The target is a CASTOR ACT domain-containing protein from Actinomycetes.

Target sequence: MNVGLTDLDDILKSLRVLNRGTYVYLPVEEVANLAEVLAVINEDEGSYAVAPAMVDVRIERFTCLTLDVHSALTSVGLTALVSTVLADAGIACNVIAGYYHDHLLVPEDKAEQAQALLAALPTKNR

Starting nanobody, numbered sequentially along the chain: DVQLQASGGGSVQAGGSLRLSCVASQNLLDFYSMGWYRQVPGSQRERVALINLRSTKYAGSVEGRFTISRDNAKNSIYLQMNNLKPEDSAVYYCRAFAERAYWGQGTQVTVSS

Predicted structure:
Amino acid sequence: MNVGLTDLDDILKSLRVLNRGTYVYLPVEEVANLAEVLAVINEDEGSYAVAPAMVDVRIERFTCLTLDVHSALTSVGLTALVSTVLADAGIACNVIAGYYHDHLLVPEDKAEQAQALLAALPTKNR
Amino acid sequence: DVQLQASGGGSVQAGGSLRLSCVASQNLLDFYSMGWYRQVPGSQRERVALINLRSTKYAGSVEGRFTISRDNAKNSIYLQMNNLKPEDSAVYYCRAFAERAYWGQGTQVTVSS
Repeated sequence: MNVGLTDLDDILKSLRVLNRGTYVYLPVEEVANLAEVLAVINEDEGSYAVAPAMVDVRIERFTCLTLDVHSALTSVGLTALVSTVLADAGIACNVIAGYYHDHLLVPEDKAEQAQALLAALPTKNR
Repeated sequence: DVQLQASGGGSVQAGGSLRLSCVASQNLLDFYSMGWYRQVPGSQRERVALINLRSTKYAGSVEGRFTISRDNAKNSIYLQMNNLKPEDSAVYYCRAFAERAYWGQGTQVTVSS
């Protein structure tokens, strides 16, 4: 656990946004190697994996943007700010809170815009 | 529409081999995964093998004896079945997954002891 940044301004100064490529939601039974998925989410309707997209599949594609800073478990207000910034720009955002980092799934066709908006946060007037 | 045409089934003595083929009506790169399933009357359909661009996965009962492969140029996947056993007798189905599952018609495999 990375602990030590206590206010949002300090967190934003150290923030890096890592583009981890394209992911899709798949029924877990369609994944050949579960060690390679980002997450498995078990819901009453079934279990889905968030898995790397390997081809031009005909299902909705997302780009995973990982917030390279302390995880949401130790961050105050970061997830709210990030989600608000993307929402204000009309960009859907699915957040997966990892033990170490938050991972944002944004539509593939909005990924460049999303990454630019988030990269501007350390220097943007707040 | 996706169509999958499975073929290559038949009757064989225990210890023998068969090769199943499945031809898709479109480019295999449109699918996230493809695979072979089998069903014995009165039982649920079970996955035998799965293939995507990175990896393959096999049911434990067939690992080491069966090999799934793909040929993108021919829009086909295959199942090479070696050292066949009577318990491998079943109807074998080809499956492809994209936005949903697509199934081929079954091909019967019968292994006599």

All structures and outcomes here were computed, and none rests on a binding measurement.

## Variant 1: D30L

The substitution D30L, in CDR1, left predicted affinity essentially unchanged. The binder's Asp30 had only grazed target Val57, and leucine made similarly faint contact with Asp56, Val57 and Arg58. The starting design remained the incumbent.

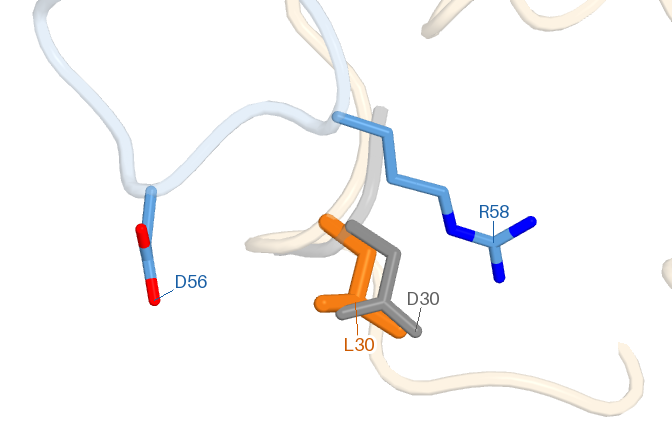
D30L beside target Asp56 and Arg58, with the old side chain gray, the new one orange and target residues blue. Only one of the repeated predictions is pictured each time, with dashes for its possible hydrogen bonds; the description keeps to bonds found in a majority of the models.

## Variant 2: N52L

With N52L in CDR2, predicted affinity decreased sharply. The binder's Asn52 had rested against target Met54, but the variant could not be placed reliably on the target. Leucine ought to suit a methionine neighbour, so that contact did not explain the loss.

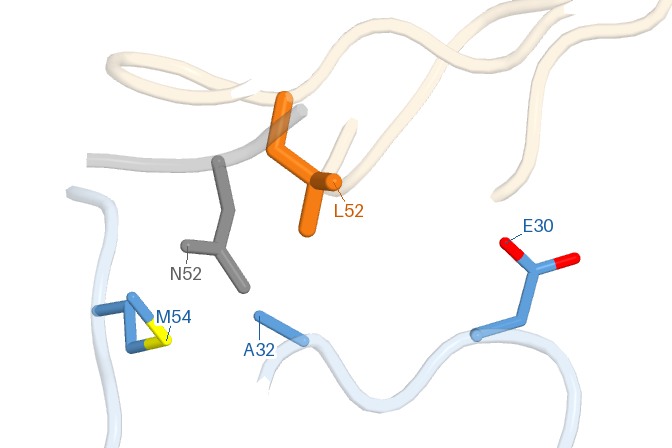
N52L with target Glu30, Ala32 and Met54.

## Variant 3: Y32A and S33L

The CDR1 pair Y32A and S33L greatly underperformed the incumbent in silico. The binder's Tyr32 had lain against target Leu26, Met54 and Val57, while its Ser33 hydrogen-bonded to target Glu30. No dependable binding mode remained, which could reflect lost hydrophobic bulk, the missing serine hydroxyl or both.

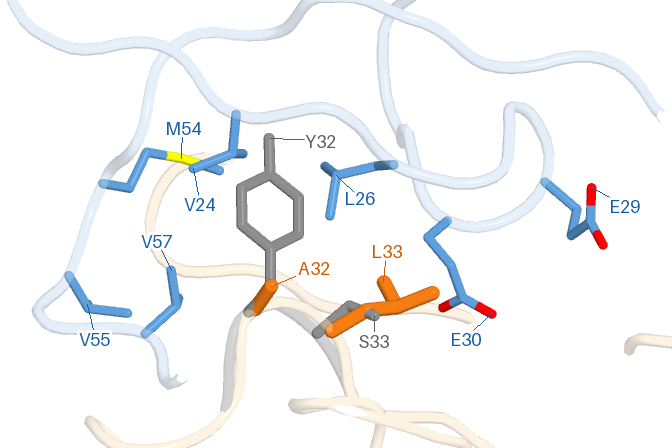
Y32A and S33L laid onto the earlier pose, with target Leu26, Glu30, Met54 and Val57.

## Variant 4: L29Y and Y32V

Combining L29Y and Y32V in CDR1 increased predicted affinity, and this variant became the incumbent. The binder's Leu29 had skimmed target Val55 and Asp56, whereas Tyr29 settled against Met54. Its Val32 kept target Leu26 and Val57 and exchanged Met54 for Ile59, an aliphatic setting suited to valine.

The binder's Asp30 gained packing and a main-chain hydrogen bond with target Arg58, while CDR2 gave up some contact with Met54 and Val55. This comparison could not divide the credit between the substitutions.

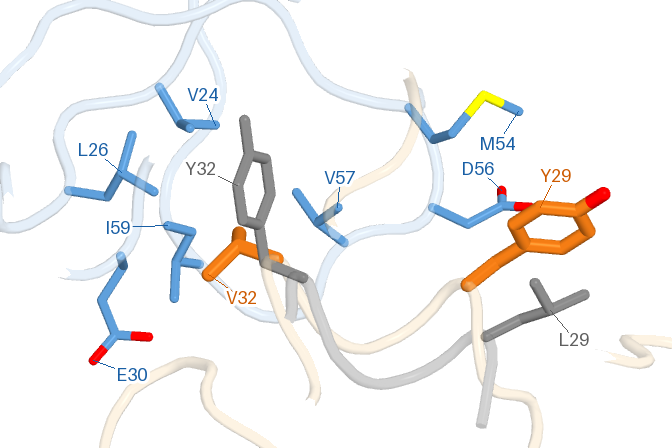
L29Y and Y32V among target Leu26, Met54, Val57 and Ile59.

## Variant 5: N52D

N52D in CDR2 performed about as well as the incumbent in silico and was not kept. The binder's Asn52 by now hydrogen-bonded to the backbone of target Glu30 and Ala32. Aspartate kept only the Ala32 bond and brought a like charge near target Glu36, perhaps offset by new packing of binder Leu53 against target Ala53.

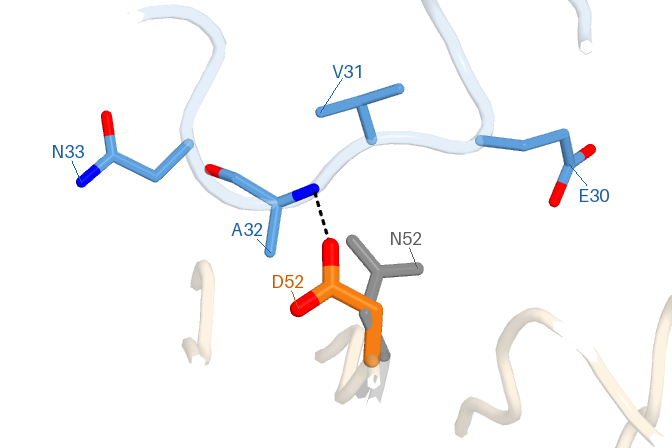
N52D alongside target Glu30, Val31, Ala32 and Asn33.

## Variant 6: L50F and E99A

L50F in CDR2 together with E99A in CDR3 caused a large decrease in predicted affinity. The binder's Leu50 had sat against target Glu30 and Ala32, and its Glu99 had formed a salt bridge with target Arg58. The variant found no convincing placement. Crowding by the ring and loss of the charge pair were both plausible causes.

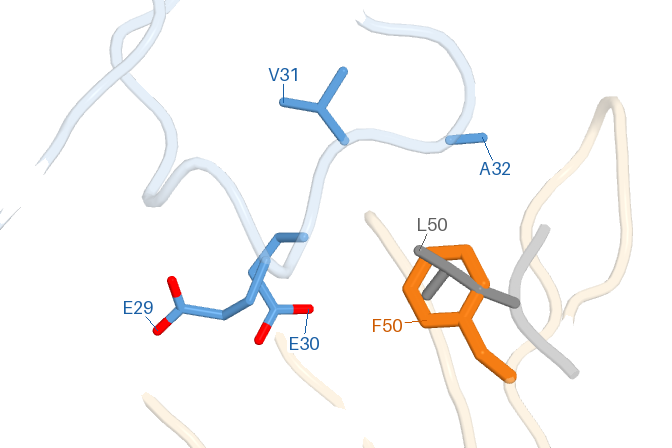
L50F with target Glu29, Glu30, Val31 and Ala32.

## Variant 7: F97Y

Predicted affinity held steady with F97Y in CDR3, so the incumbent stayed. Either ring lay against target Pro27 and Glu30, suggesting that the added hydroxyl was tolerated but contributed little.

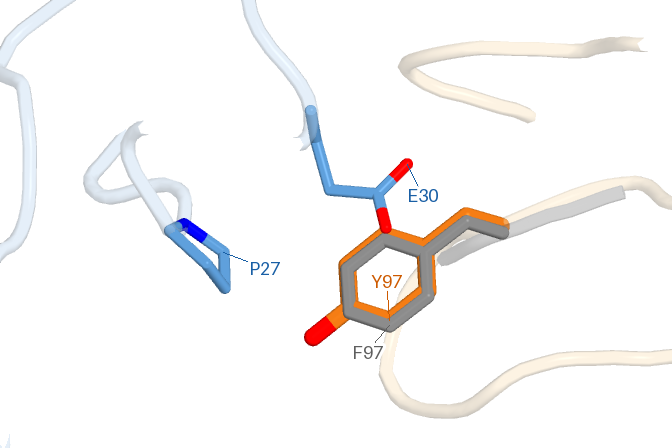
F97Y next to target Pro27 and Glu30.

## Variant 8: V32S and S55G

The variant carrying V32S in CDR1 and S55G in CDR2 underperformed by a wide margin in silico, and its position on the target became uncertain. The binder's Val32 had nestled among target Leu26, Val57 and Ile59, and its Ser55 had hydrogen-bonded to target Glu36. Serine is a poor match for that nonpolar patch and glycine has no hydroxyl, so either could have been responsible.

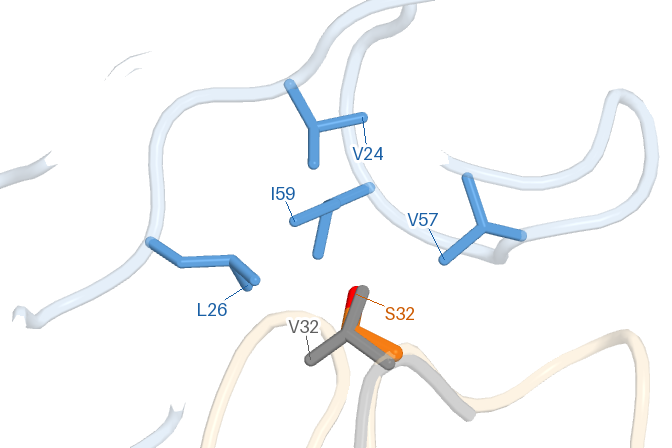
V32S amid target Val24, Leu26, Val57 and Ile59.

## Variant 9: Y102E

Y102E, in CDR3, decreased predicted affinity. The binder's Tyr102 had merely brushed target Arg58, and glutamate made no lasting contact. Although binder Tyr29 gained target Asp56, Arg58 lost its main-chain bond to binder Asp30 and its salt bridge to binder Glu99. The damage therefore appeared indirect, and adding an acid near arginine did not yield a new ion pair.

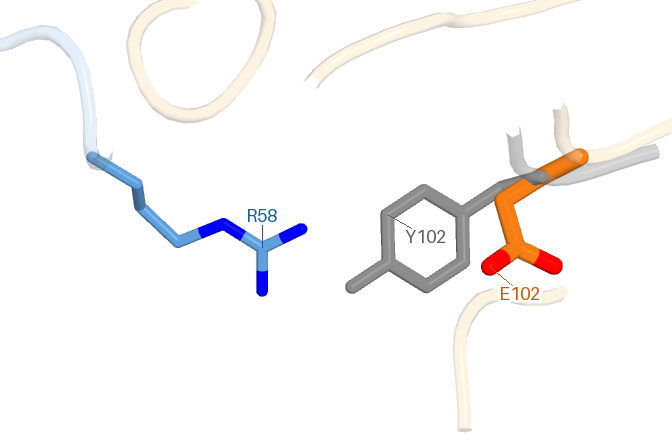
Y102E with target Arg58.

## Variant 10: D30L

Made on the current incumbent, D30L in CDR1 outperformed it in silico and was carried forward. Leucine kept the main-chain bond to target Arg58, though not aspartate's packing there. The binder's Ala98 and Glu99 now closed against Arg58, with Glu99 adding a backbone hydrogen bond, while its Val32 lost target Ile59.

This substitution had been neutral in the starting design, so its benefit probably depended on the rearrangement that came with L29Y and Y32V.

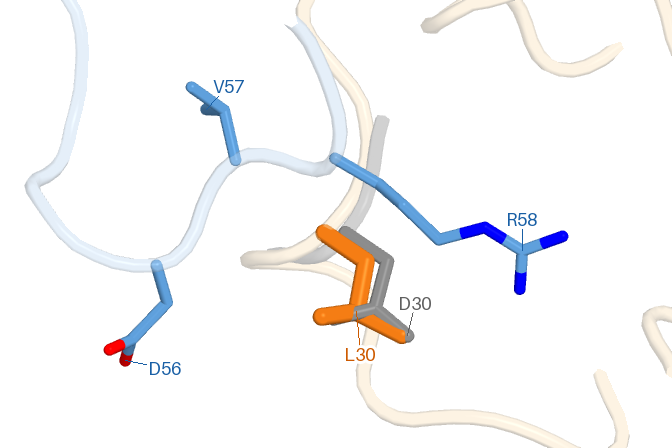
D30L beside target Asp56, Val57 and Arg58.

## Variant 11: N52D

Repeating N52D in CDR2 on the new incumbent made no appreciable difference to predicted affinity, and asparagine stayed. Aspartate again held the backbone of target Ala32, released that of Glu30 and sat near the acidic Glu36, while binder Leu53 picked up target Ala53.

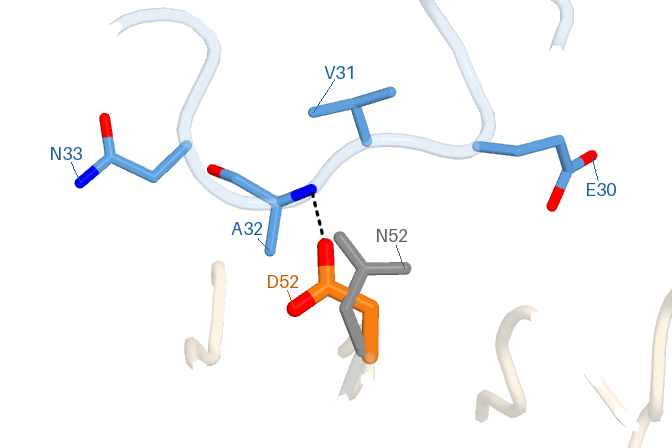
N52D with the target stretch from Glu30 to Asn33.

## Variant 12: V32Y

Restoring the original CDR1 tyrosine through V32Y decreased predicted affinity steeply. The ring kept valine's contacts with target Leu26 and Val57 and added Glu30 and Met54. However, binder Tyr29 shifted from target Met54 to Val55, CDR2 regained contacts with Met54, and binder Leu30 and Glu99 lost their main-chain bonds to target Arg58. Tyrosine seemed to push the interface back toward its starting arrangement.

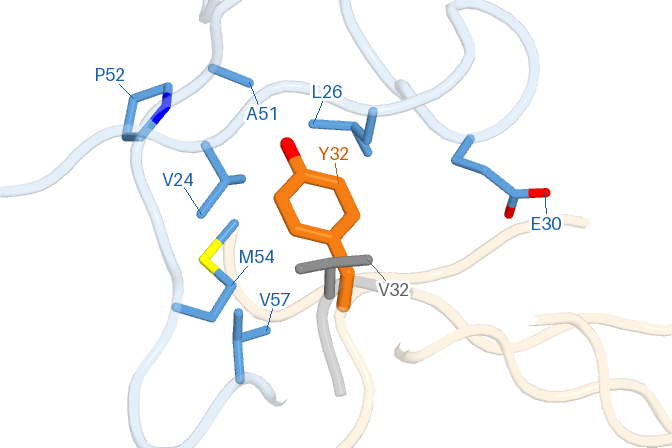
V32Y among target Leu26, Glu30, Met54 and Val57.

## Variant 13: V32F

At the same CDR1 position, V32F increased predicted affinity and gave the next incumbent. Valine had touched target Leu26 and Val57, whereas phenylalanine reached Val24, Leu26, Val31, Ala51 and Ala53. Since tyrosine differs only by a hydroxyl, the likely explanation was that this hydrophobic pocket welcomed a ring but could not accommodate a polar tip.

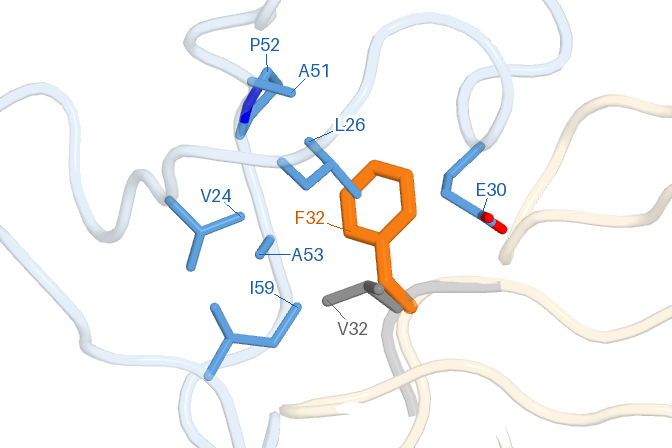
V32F with target Val24, Leu26, Ala51 and Ala53.

## Variant 14: L50M and R95Y

Pairing L50M in CDR2 with R95Y in CDR3 produced a variant that severely underperformed in silico and had no trustworthy bound arrangement. The binder's Leu50 had contacted target Glu30 and Ala32, and its Arg95 had formed a salt bridge with Glu30. Losing that positive charge was a likely cause, although methionine's effect was not isolated.

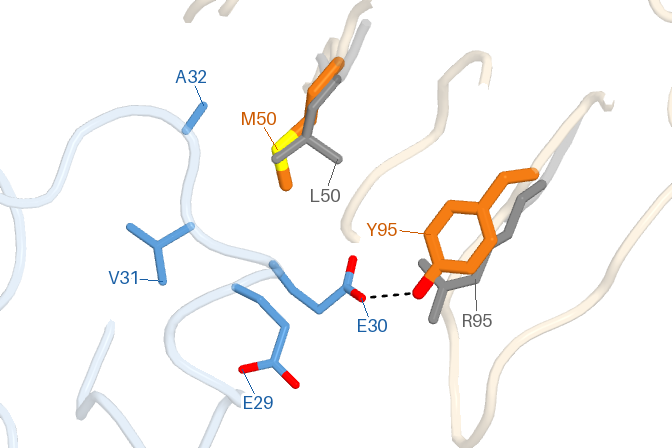
L50M and R95Y near target Glu29, Glu30, Val31 and Ala32.

## Variant 15: L30I and S55H

L30I in CDR1 and S55H in CDR2 roughly matched the incumbent in silico and were not adopted. Isoleucine preserved the main-chain bond to target Arg58 but lost contact with Asp56. Histidine kept serine's hydrogen bond to target Glu36 and added one to Asn33. Meanwhile, binder Asn52 lost its bonds to the target backbone, so gains and losses may have cancelled.

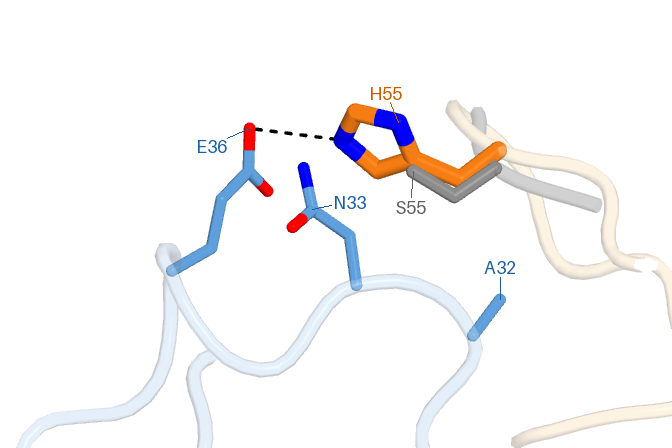
S55H beside target Ala32, Asn33 and Glu36.

## Variant 16: Y29F and F31S

After the CDR1 substitutions Y29F and F31S, predicted affinity decreased greatly. The binder's Tyr29 had leaned on target Met54 and made a main-chain bond to Val57, while Phe29 only grazed Asp56 and Val57. Its Phe31 had lightly touched target Val57, and Ser31 held no stable contact.

The binder's Phe32 also lost target Val31 and Ala51, and its Phe97 lost target Leu26. Either substitution may have unsettled the loop.

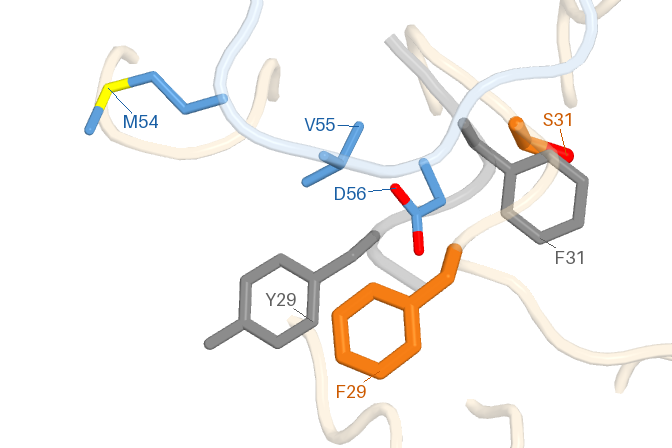
Y29F and F31S with target Met54, Val55 and Asp56.

## What the target wants

The best design was variant 13, which carried L29Y, D30L and Y32F relative to the start. It far outperformed the starting design in silico, with a confidently predicted interface.

Final sequence: DVQLQASGGGSVQAGGSLRLSCVASQNLYLFFSMGWYRQVPGSQRERVALINLRSTKYAGSVEGRFTISRDNAKNSIYLQMNNLKPEDSAVYYCRAFAERAYWGQGTQVTVSS

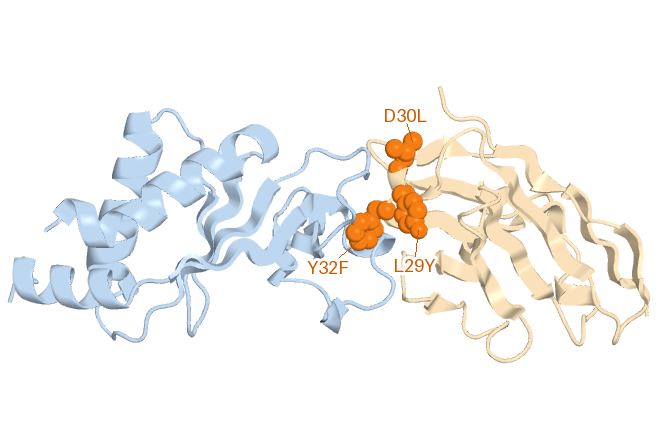
The final complex, with the target pale blue, the binder pale orange and side chains that differ from the start as orange spheres.

The predictions favored phenylalanine at binder position 32, filling the nonpolar pocket around target Val24, Leu26 and Ala51. Valine served less well, and tyrosine much less. They also favored main-chain pairing of binder Tyr29 with target Val57, and of binder Leu30 and Glu99 with target Arg58, reinforced by the Glu99 salt bridge.

Around target Glu30, the preferred binder supplied a positive charge from Arg95, a hydroxyl from Ser33 and packing from Leu50 and an aromatic residue at 97. Small polar side chains at binder positions 52 and 55 bonded to the target backbone and Glu36, respectively.

The predictions argued against leucine at binder position 52 and glutamate at 102. Shrinking residue 32 to alanine or serine, removing the charge at 95 or 99, or changing Tyr29 and Phe31 also looked risky, though that evidence came only from paired substitutions.